Student: What surface of the target does the binder cover?

Tutor: The target is a DNA-binding/molybdate-binding domain-containing protein, and the site is a patch of strands and loops bordered by short helices. All structures and binding outcomes here are computed predictions, with nothing measured experimentally.

Student: Here is the target: MKVSARNQLVGKVVDIIEGAVNNEVILSLAHGEKLATIITKESCDTLHIKKDGEAIAIIKAPWVVLALPDCGLNFSARNQFTGKVTHLSQGAVNSTVHLETTKGLELTAVITNESLQEMQLAKGSEVLALVKASSVIVATRK

And the starting minibinder, 83 residues long: SLNLSSEEERERAIKAIKKMIEGYEVDLEYYNSELKDIKDMIENGEEFAAEYDPHEEYEEYAAQREQVKAMLRLLRRMLKALQ

The two are predicted to dock like this:
């Protein structure tokens, strides 16, 4: 298991949906998870994003929002993963929460210690991980 | 007794400071890991979307790490003074 406070997820481009200014790039990740990203048309060209190509999705742990599955809210985030907490590392103000999605993808989030206490999160807790498509940083290898 | 209360207060302060030090040490590890990952990405010649600047991110995390180091130095001095 990789010990990292950021999510670096290698994926294969399975769809590119062209917009007026931005493109939506859909990645297939480990364990069959899908990730929607939104990047500019310029970035798609510069990175040479093409169907069946490899791309790296980078999601900063603080940009992964955690919710309780039964909180009674619907979310606009394009990427929503149900999972369970596997490990917690409490810092001075924030805590790093490691989770595994139901399909087995590992994700890391950072939330405030206040939120951790309010949500009563512990190892084994069910969580919903939310990631906005526009918050995903896309990179490619040369 | 005043002497007992002062000892209880000192012990409580030591415990609190040790807990704070533990928290900041976790934060330091977090920033060290992030900085290493960003540096590795830059050195491996990875290309990024135009809206993302890994050098700027490195600088931001490095500044945060320095704040954590400063707090740890302060807390360790306070702990030594109480022991």
């Amino acid at each position: 298991m990789k010990v990292s406070a950021r999510n670096q997820l290698v994926g294969k481009v399975v769809d590119i949906i062209e917009g007026a200014v931005n493109n939506e790039v859909i990645l297939s990740l480990a364990h069959g998870e899908k990730l929607a990203t939104i990047i500019t048309k310029e970035s798609c060209d510069t990175l040479h994003i093409k169907k069946d190509g490899e791309a790296i999705a980078i999601i900063k742990a603080p940009w992964v929002v955690l919710a309780l599955p039964d909180c009674g809210l619907n979310f606009s985030a394009r990427n929503q993963f149900t999972g369970k907490v596997t490990h917690l590392s409490q810092g001075a103000v924030n805590s790093t929460v490691h989770l595994e999605t139901t399909k087995g993808l590992e994700l890391t989030a950072v939330i405030t210690n206040e939120s951790l206490q309010e949500m009563q999160l512990a190892k084994g807790s069910e969580v919903l991980a939310l990631v906005k498509a526009s918050s995903v940083i896309v990179a490619t290898r040369k | 007794s005043l002497n007992l209360s002062s000892e209880e207060e000192r012990e409580r302060a030591i415990k609190a400071i040790k807990k704070m030090i533990e928290g900041y040490e976790v934060d330091l590890e977090y920033y060290n890991s992030e900085l290493k990952d960003i540096k590795d990405m830059i050195e491996n010649g990875e290309e990024f979307a135009a809206e993302y600047d890994p050098h700027e991110e490195y600088e931001e995390y490095a500044a945060q790490r320095e704040q954590v180091k400063a707090m740890l130095r302060l807390l360790r001095r306070m702990l030594k003074a109480l022991q």

Each mutant is compared with the parent sequence, the best design so far. Rate the binder substitutions p.Gly23Leu and p.Phe48Tyr together: helpful, harmful or neutral?

Tutor: Gly23 is in the first helix and Phe48 in the strand, but the parent has no reliable placement on the target, so their contacts are unknown. The prediction is neutral, and the placement stays uncertain.

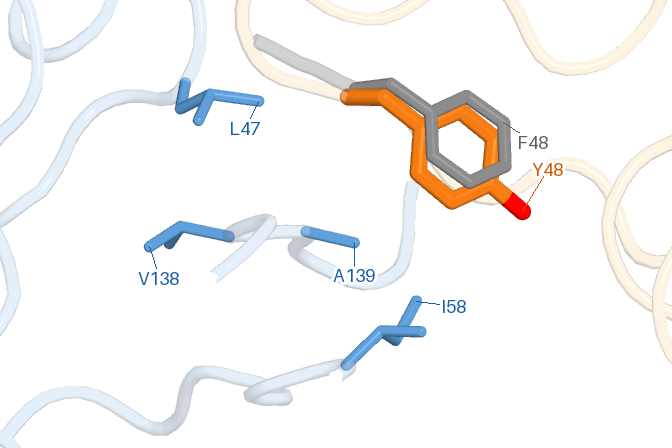
Binder p.Phe48Tyr near target Leu47, Ile58, Val138 and Ala139, with the old side chain gray, the new orange and the target's residues blue. Throughout, dashed lines are the polar contacts of just the one model drawn; the text counts only contacts that most of the models share.

Student: Which way does binding move with p.Asp27Phe and p.Asp37Thr?

Tutor: Both remove negative charges from the first helix. Predicted binding moves downward, with no trustworthy contacts to explain why.

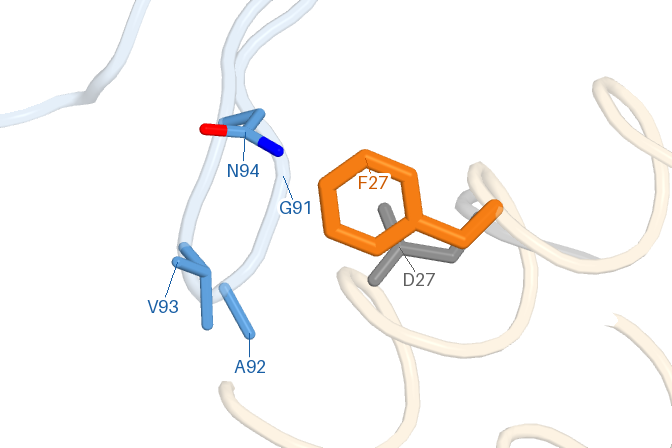
Binder p.Asp27Phe near target Gly91, Ala92, Val93 and Asn94.

Student: Would p.Glu34Met with p.Glu51Ala be a gain or a loss?

Tutor: These replace acidic residues in the first helix and a loop. Neither is predicted, and the binder remains unsettled.

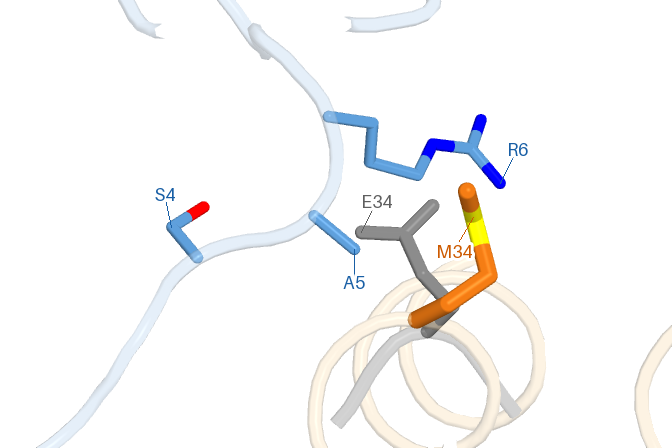
Binder p.Glu34Met near target Ser4, Ala5 and Arg6.

Student: What happens with p.Asp27Ser and p.Met41Val?

Tutor: Both shorten side chains in the first helix. Predicted binding goes down. Both mutants lacking Asp27 fare worse, but neither isolates it.

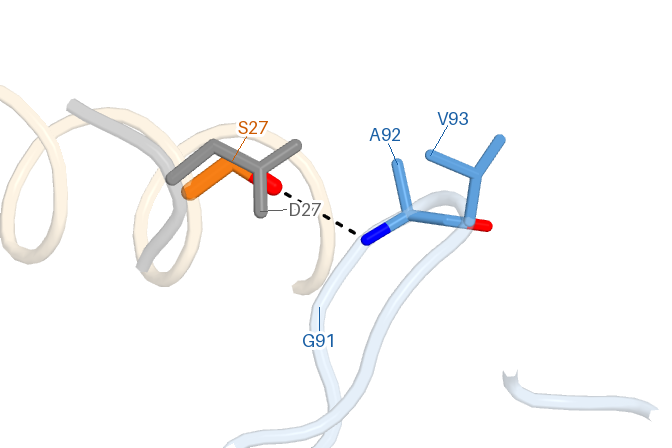
Binder p.Asp27Ser near target Gly91, Ala92 and Val93.

Student: If p.Tyr30Phe and p.Glu57Asp were the only differences, would binding remain the same?

Tutor: The first helix loses a hydroxyl, and an acidic side chain in the second shortens. Yes, it is predicted to stay about level, still without a dependable pose.

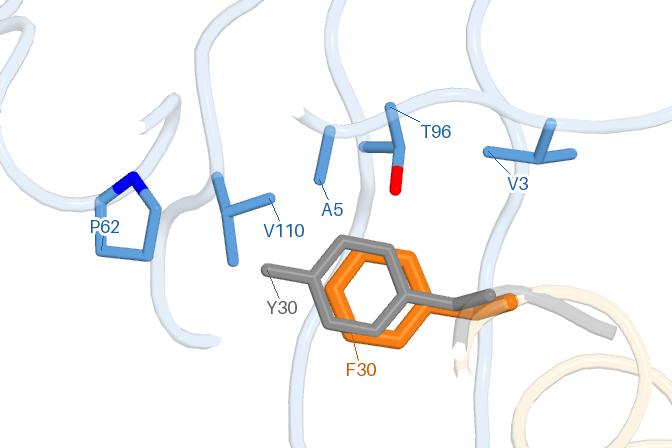
Binder p.Tyr30Phe near target Val3, Ala5, Pro62 and Val110.

Student: Would p.Glu47Leu be a step backward?

Tutor: It makes a charged strand position hydrophobic. No, the prediction is more like standing still, and contacts remain unknown.

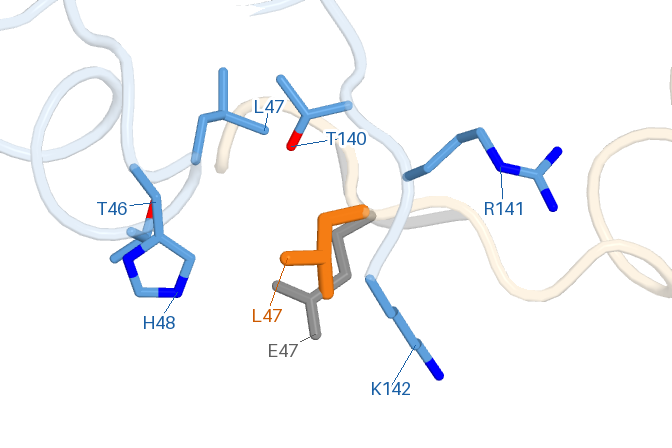
Binder p.Glu47Leu near target Leu47, Thr140, Arg141 and Lys142.

Student: How would you rate p.Phe48Tyr alone?

Tutor: It adds a hydroxyl to the strand's aromatic ring. It is predicted to be neutral and leaves the placement unresolved.

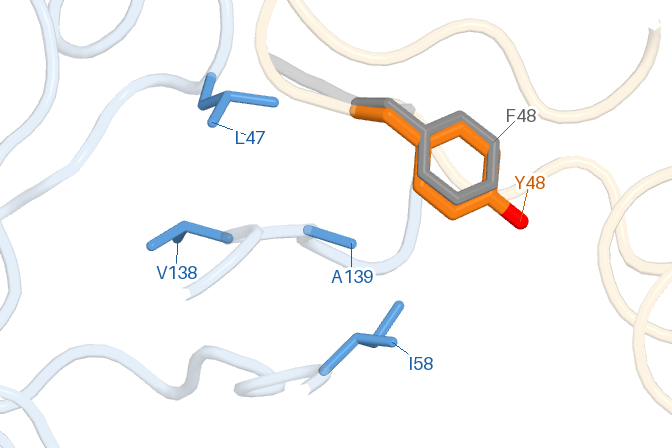
Binder p.Phe48Tyr near target Leu47, Ile58, Val138 and Ala139.

Student: Which direction does binding take with p.Glu46Ile?

Tutor: Glu46 is also in the strand, with unknown partners. Predicted binding goes upward, and a credible pose appears, with Ile46 against target Arg141. Beta-branched isoleucine favors strands and can lie along arginine's nonpolar stem, which may settle this segment. This mutant becomes the parent sequence.

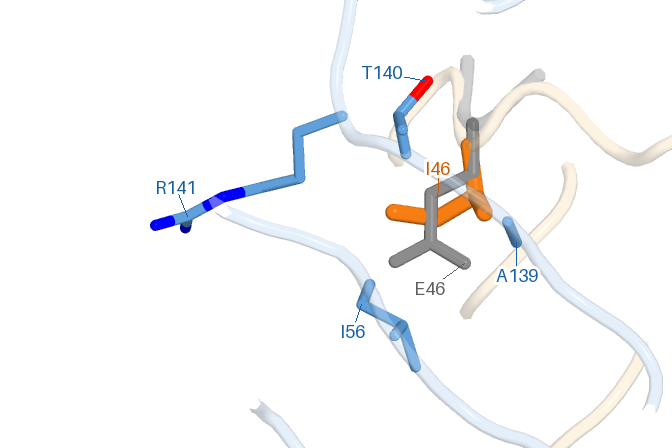
Binder p.Glu46Ile near target Ile56, Ala139, Thr140 and Arg141.

Student: Is p.Glu34Leu a gain or a loss?

Tutor: Glu34 rests against target Ala5 and Arg6, making a salt bridge with Arg6 and a hydrogen bond to its backbone. The change is a predicted gain and is kept. Leu34 retains the packing without those polar bonds, and binder Met41 now reaches target Gln8. Nonpolar packing may suit this spot better than a buried charge, though methionine showed no benefit in the earlier, unplaced double mutant.

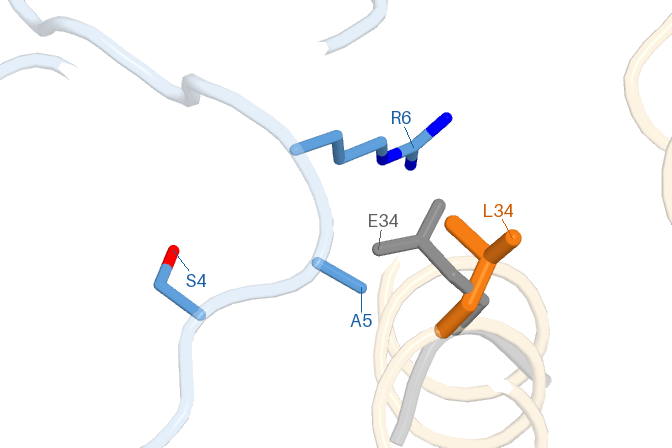
Binder p.Glu34Leu near target Ser4, Ala5 and Arg6.

Student: What happens with p.Glu47Leu in this parent?

Tutor: Glu47 makes a backbone hydrogen bond with target Thr140, and both packs against and forms a salt bridge with Lys142. Predicted binding stays put. Leucine loses only the salt bridge, so that charge pair seems dispensable.

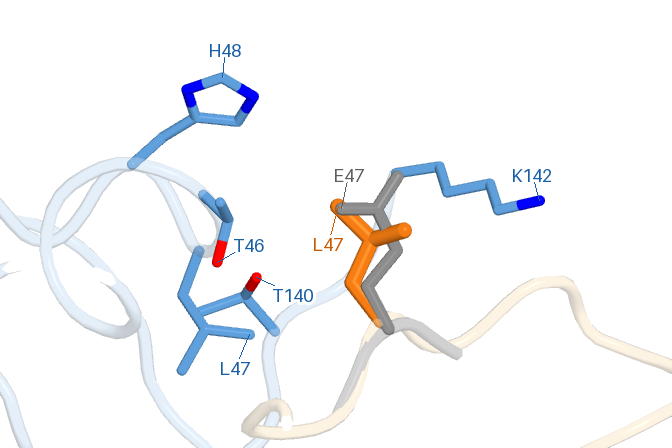
Binder p.Glu47Leu near target Thr140 and Lys142.

Student: Would binding remain the same with p.Gly23Asp and p.Ser33Phe?

Tutor: Gly23 shares a backbone hydrogen bond with target Ala92, while Ser33 grazes Val3, Ser4 and Ala5. No, it is predicted to decrease. Asp23 touches target Gly91 and Ala92 but loses the bond, and Phe33 only brushes Ala5. A side chain at 23 may hinder close backbone approach, though either substitution could be responsible.

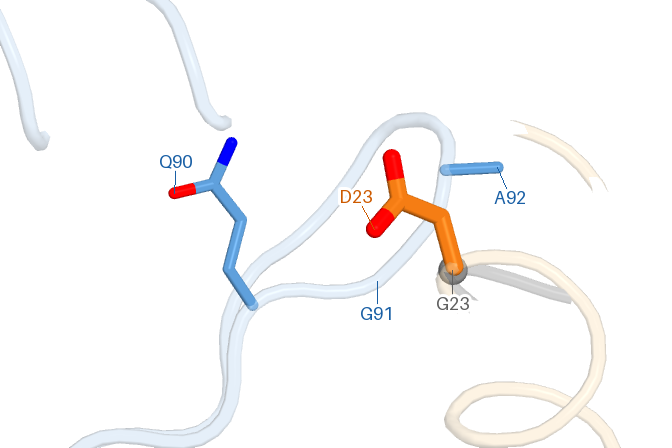
Binder p.Gly23Asp near target Gln90, Gly91 and Ala92.

Student: Would p.Asp37Met with p.Phe48Tyr be a step backward?

Tutor: Asp37 contacts target Gln8, and Phe48 lies on Ile58 and Ala139. No, it is a predicted step forward, and both are carried on. Met37 spans target Ala5, Arg6 and Gln8, Tyr48 keeps the ring's partners, and binder Tyr30 gains a hydrogen bond to Ala5's backbone. Methionine's reach is a plausible cause, but neither substitution is tested alone in this parent.

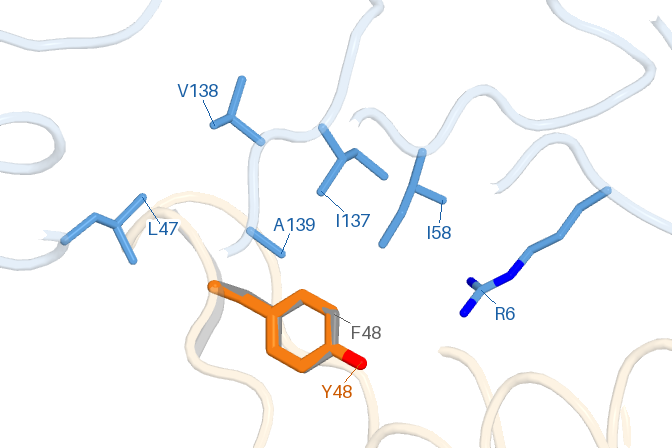
Binder p.Phe48Tyr near target Arg6, Ile58, Ile137 and Ala139.

Student: Do p.Tyr48Val and p.Glu57Pro help, hurt or neither?

Tutor: Tyr48 covers target Ile58 and Ala139, and Glu57 forms salt bridges with Arg6 and Lys60. They hurt the prediction badly, and the pose becomes unreliable. Valine may be too small to replace the ring, and proline removes the charge and could disrupt the second helix.

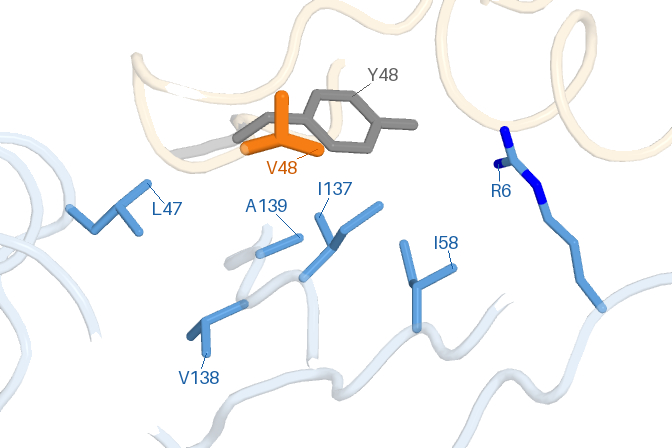
Binder p.Tyr48Val near target Ile58, Val138 and Ala139.

Student: Where does binding move with p.Tyr48Arg?

Tutor: This replaces the same ring on Ile58 and Ala139, now alone. Predicted binding moves sharply downward. Arg48 only skims target Leu47, binder Met41 leaves Gln8 and Ile56, and binder Ala49 loses its backbone bond to Val138. The ring apparently anchors its neighbors on a hydrophobic patch that suits a charge poorly.

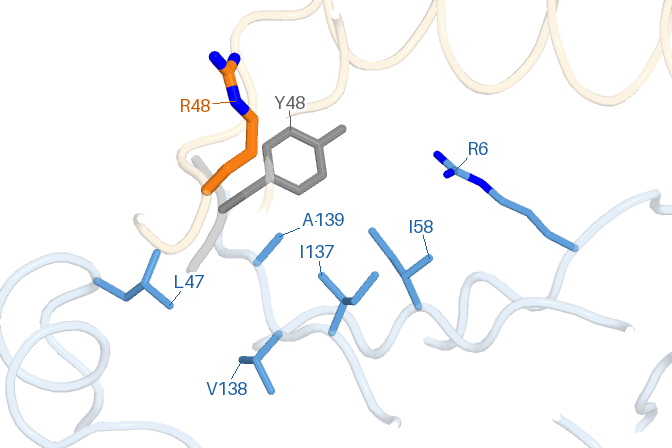
Binder p.Tyr48Arg near target Leu47, Ile58, Val138 and Ala139.

Student: Gain or loss for p.Met37Pro with p.Ile46Leu?

Tutor: Met37 lies across target Ala5, Arg6 and Gln8, and Ile46 against Arg141. A large loss is predicted. Pro37 makes only glancing contact, while Leu46 touches Arg141 and Ile56. Binder Ile38 and Glu57 gain packing, but Tyr30 loses its hydrogen bond, Met41 leaves target Ile56 and Tyr48 leaves Ile58. Proline probably distorts the helix, although leucine may contribute.

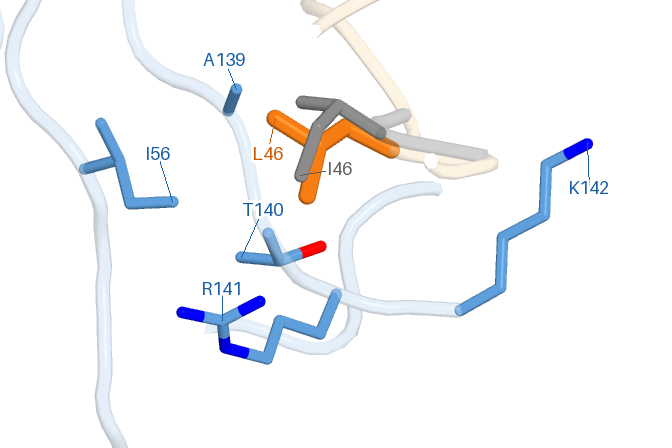
Binder p.Ile46Leu near target Ile56, Ala139 and Arg141.

Student: What becomes of binding with p.Glu29Ser and p.Met37Gln?

Tutor: Glu29 just brushes target Lys2, and Met37 packs as before. Predicted binding holds about steady, so the parent stays. Ser29 has no lasting contact, while Gln37 touches target Gln8 and hydrogen bonds to the Ala5 and Arg6 backbone. Length and flexibility may matter more at 37 than hydrophobicity.

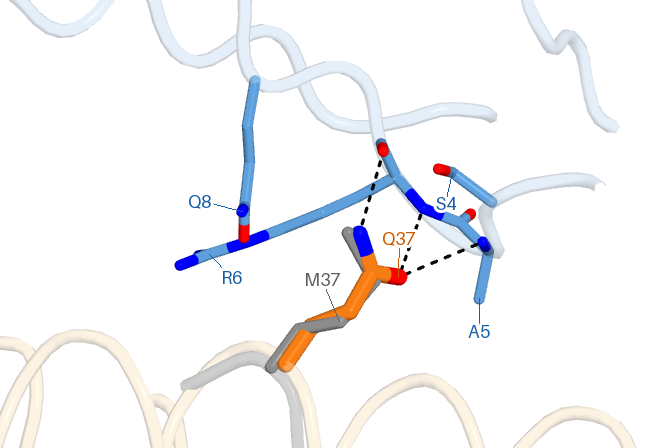
Binder p.Met37Gln near target Ala5, Arg6 and Gln8.

Student: With only p.Val26Leu and p.Leu34Met, would binding be unchanged?

Tutor: Val26 sits on target Ser89, Gln90 and Gly91, and Leu34 on Ala5 and Arg6. No, it is predicted to fall steeply, and no dependable pose survives. Both changes preserve hydrophobicity, so shape may be critical at one or both positions.

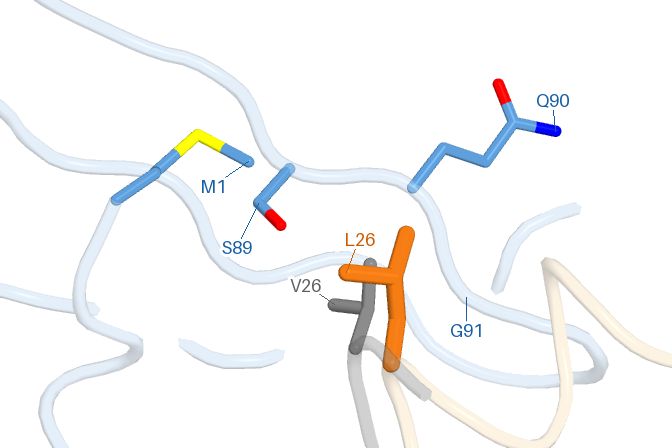
Binder p.Val26Leu near target Ser89, Gln90 and Gly91.

Student: Are p.Ser33Glu and p.Tyr61Met a step backward?

Tutor: Ser33 lightly touches target Val3 and Ala5, and Tyr61, in the second helix, grazes Lys60. No, they are a predicted step forward and are kept. Glu33 packs against Ala5, Met61 has no persistent contact, and binder Glu57 loses its salt bridge to Lys60. Closer packing at 33 may help, but the contacts don't clearly explain the gain.

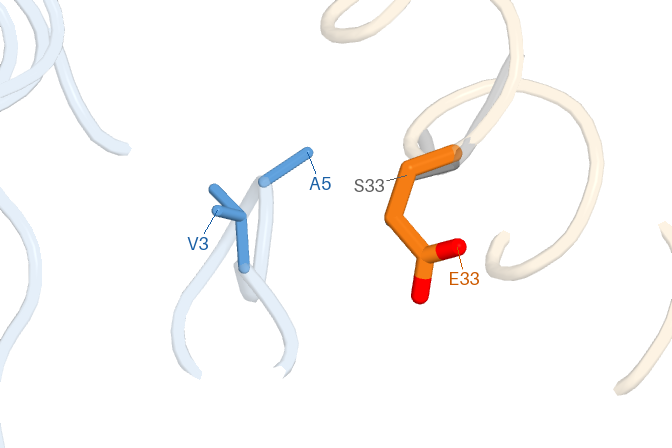
Binder p.Ser33Glu near target Val3 and Ala5.

Student: Which design is best overall?

Tutor: That last mutant, which carries p.Ser33Glu, p.Glu34Leu, p.Asp37Met, p.Glu46Ile, p.Phe48Tyr and p.Tyr61Met. It has a confident modelled interface and is predicted to bind far better than the start.

Its sequence is: SLNLSSEEERERAIKAIKKMIEGYEVDLEYYNELLKMIKDMIENGIEYAAEYDPHEEYEEMAAQREQVKAMLRLLRRMLKALQ

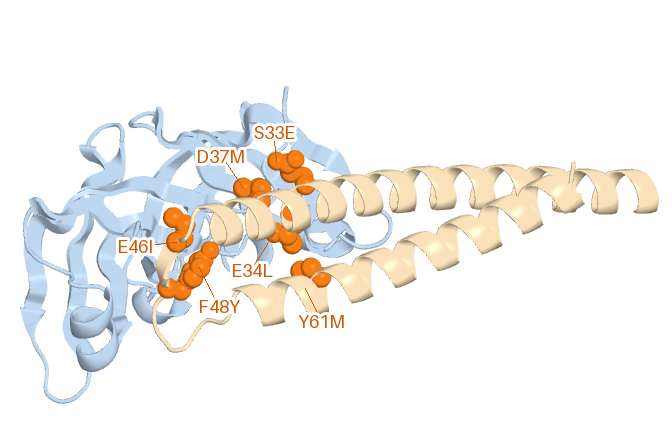
The whole final complex, with the target pale blue, the binder pale orange and side chains that differ from the start as orange spheres.

Student: So what does this target want from a binder?

Tutor: The predictions favor a strand that pairs with the target's backbone, binder Glu47 with Thr140 and Ala49 with Val138. That strand does best with isoleucine at 46 against target Arg141 and an aromatic ring at 48 over Ile58 and Ala139. The side chain at 47 seems more forgiving.

Along the first helix, they favor leucine at 34 and a long, uncharged residue at 37, both by target Ala5 and Arg6. Tyr30 bonds to target Ala5, Met41 packs against Gln8, Ile56 and Ile58, and small Gly23 and Val26 fit beside the target's Ser89 to Ala92 stretch. Binder Asp27 bonds to Ala92 and Glu57 pairs with Arg6, though neither is tested alone.

The clearest thing to avoid is arginine at 48. With less certainty, since these changes come in pairs, the predictions also disfavor valine there, proline in either helix, loss of Asp27 and larger side chains at 23 or 26.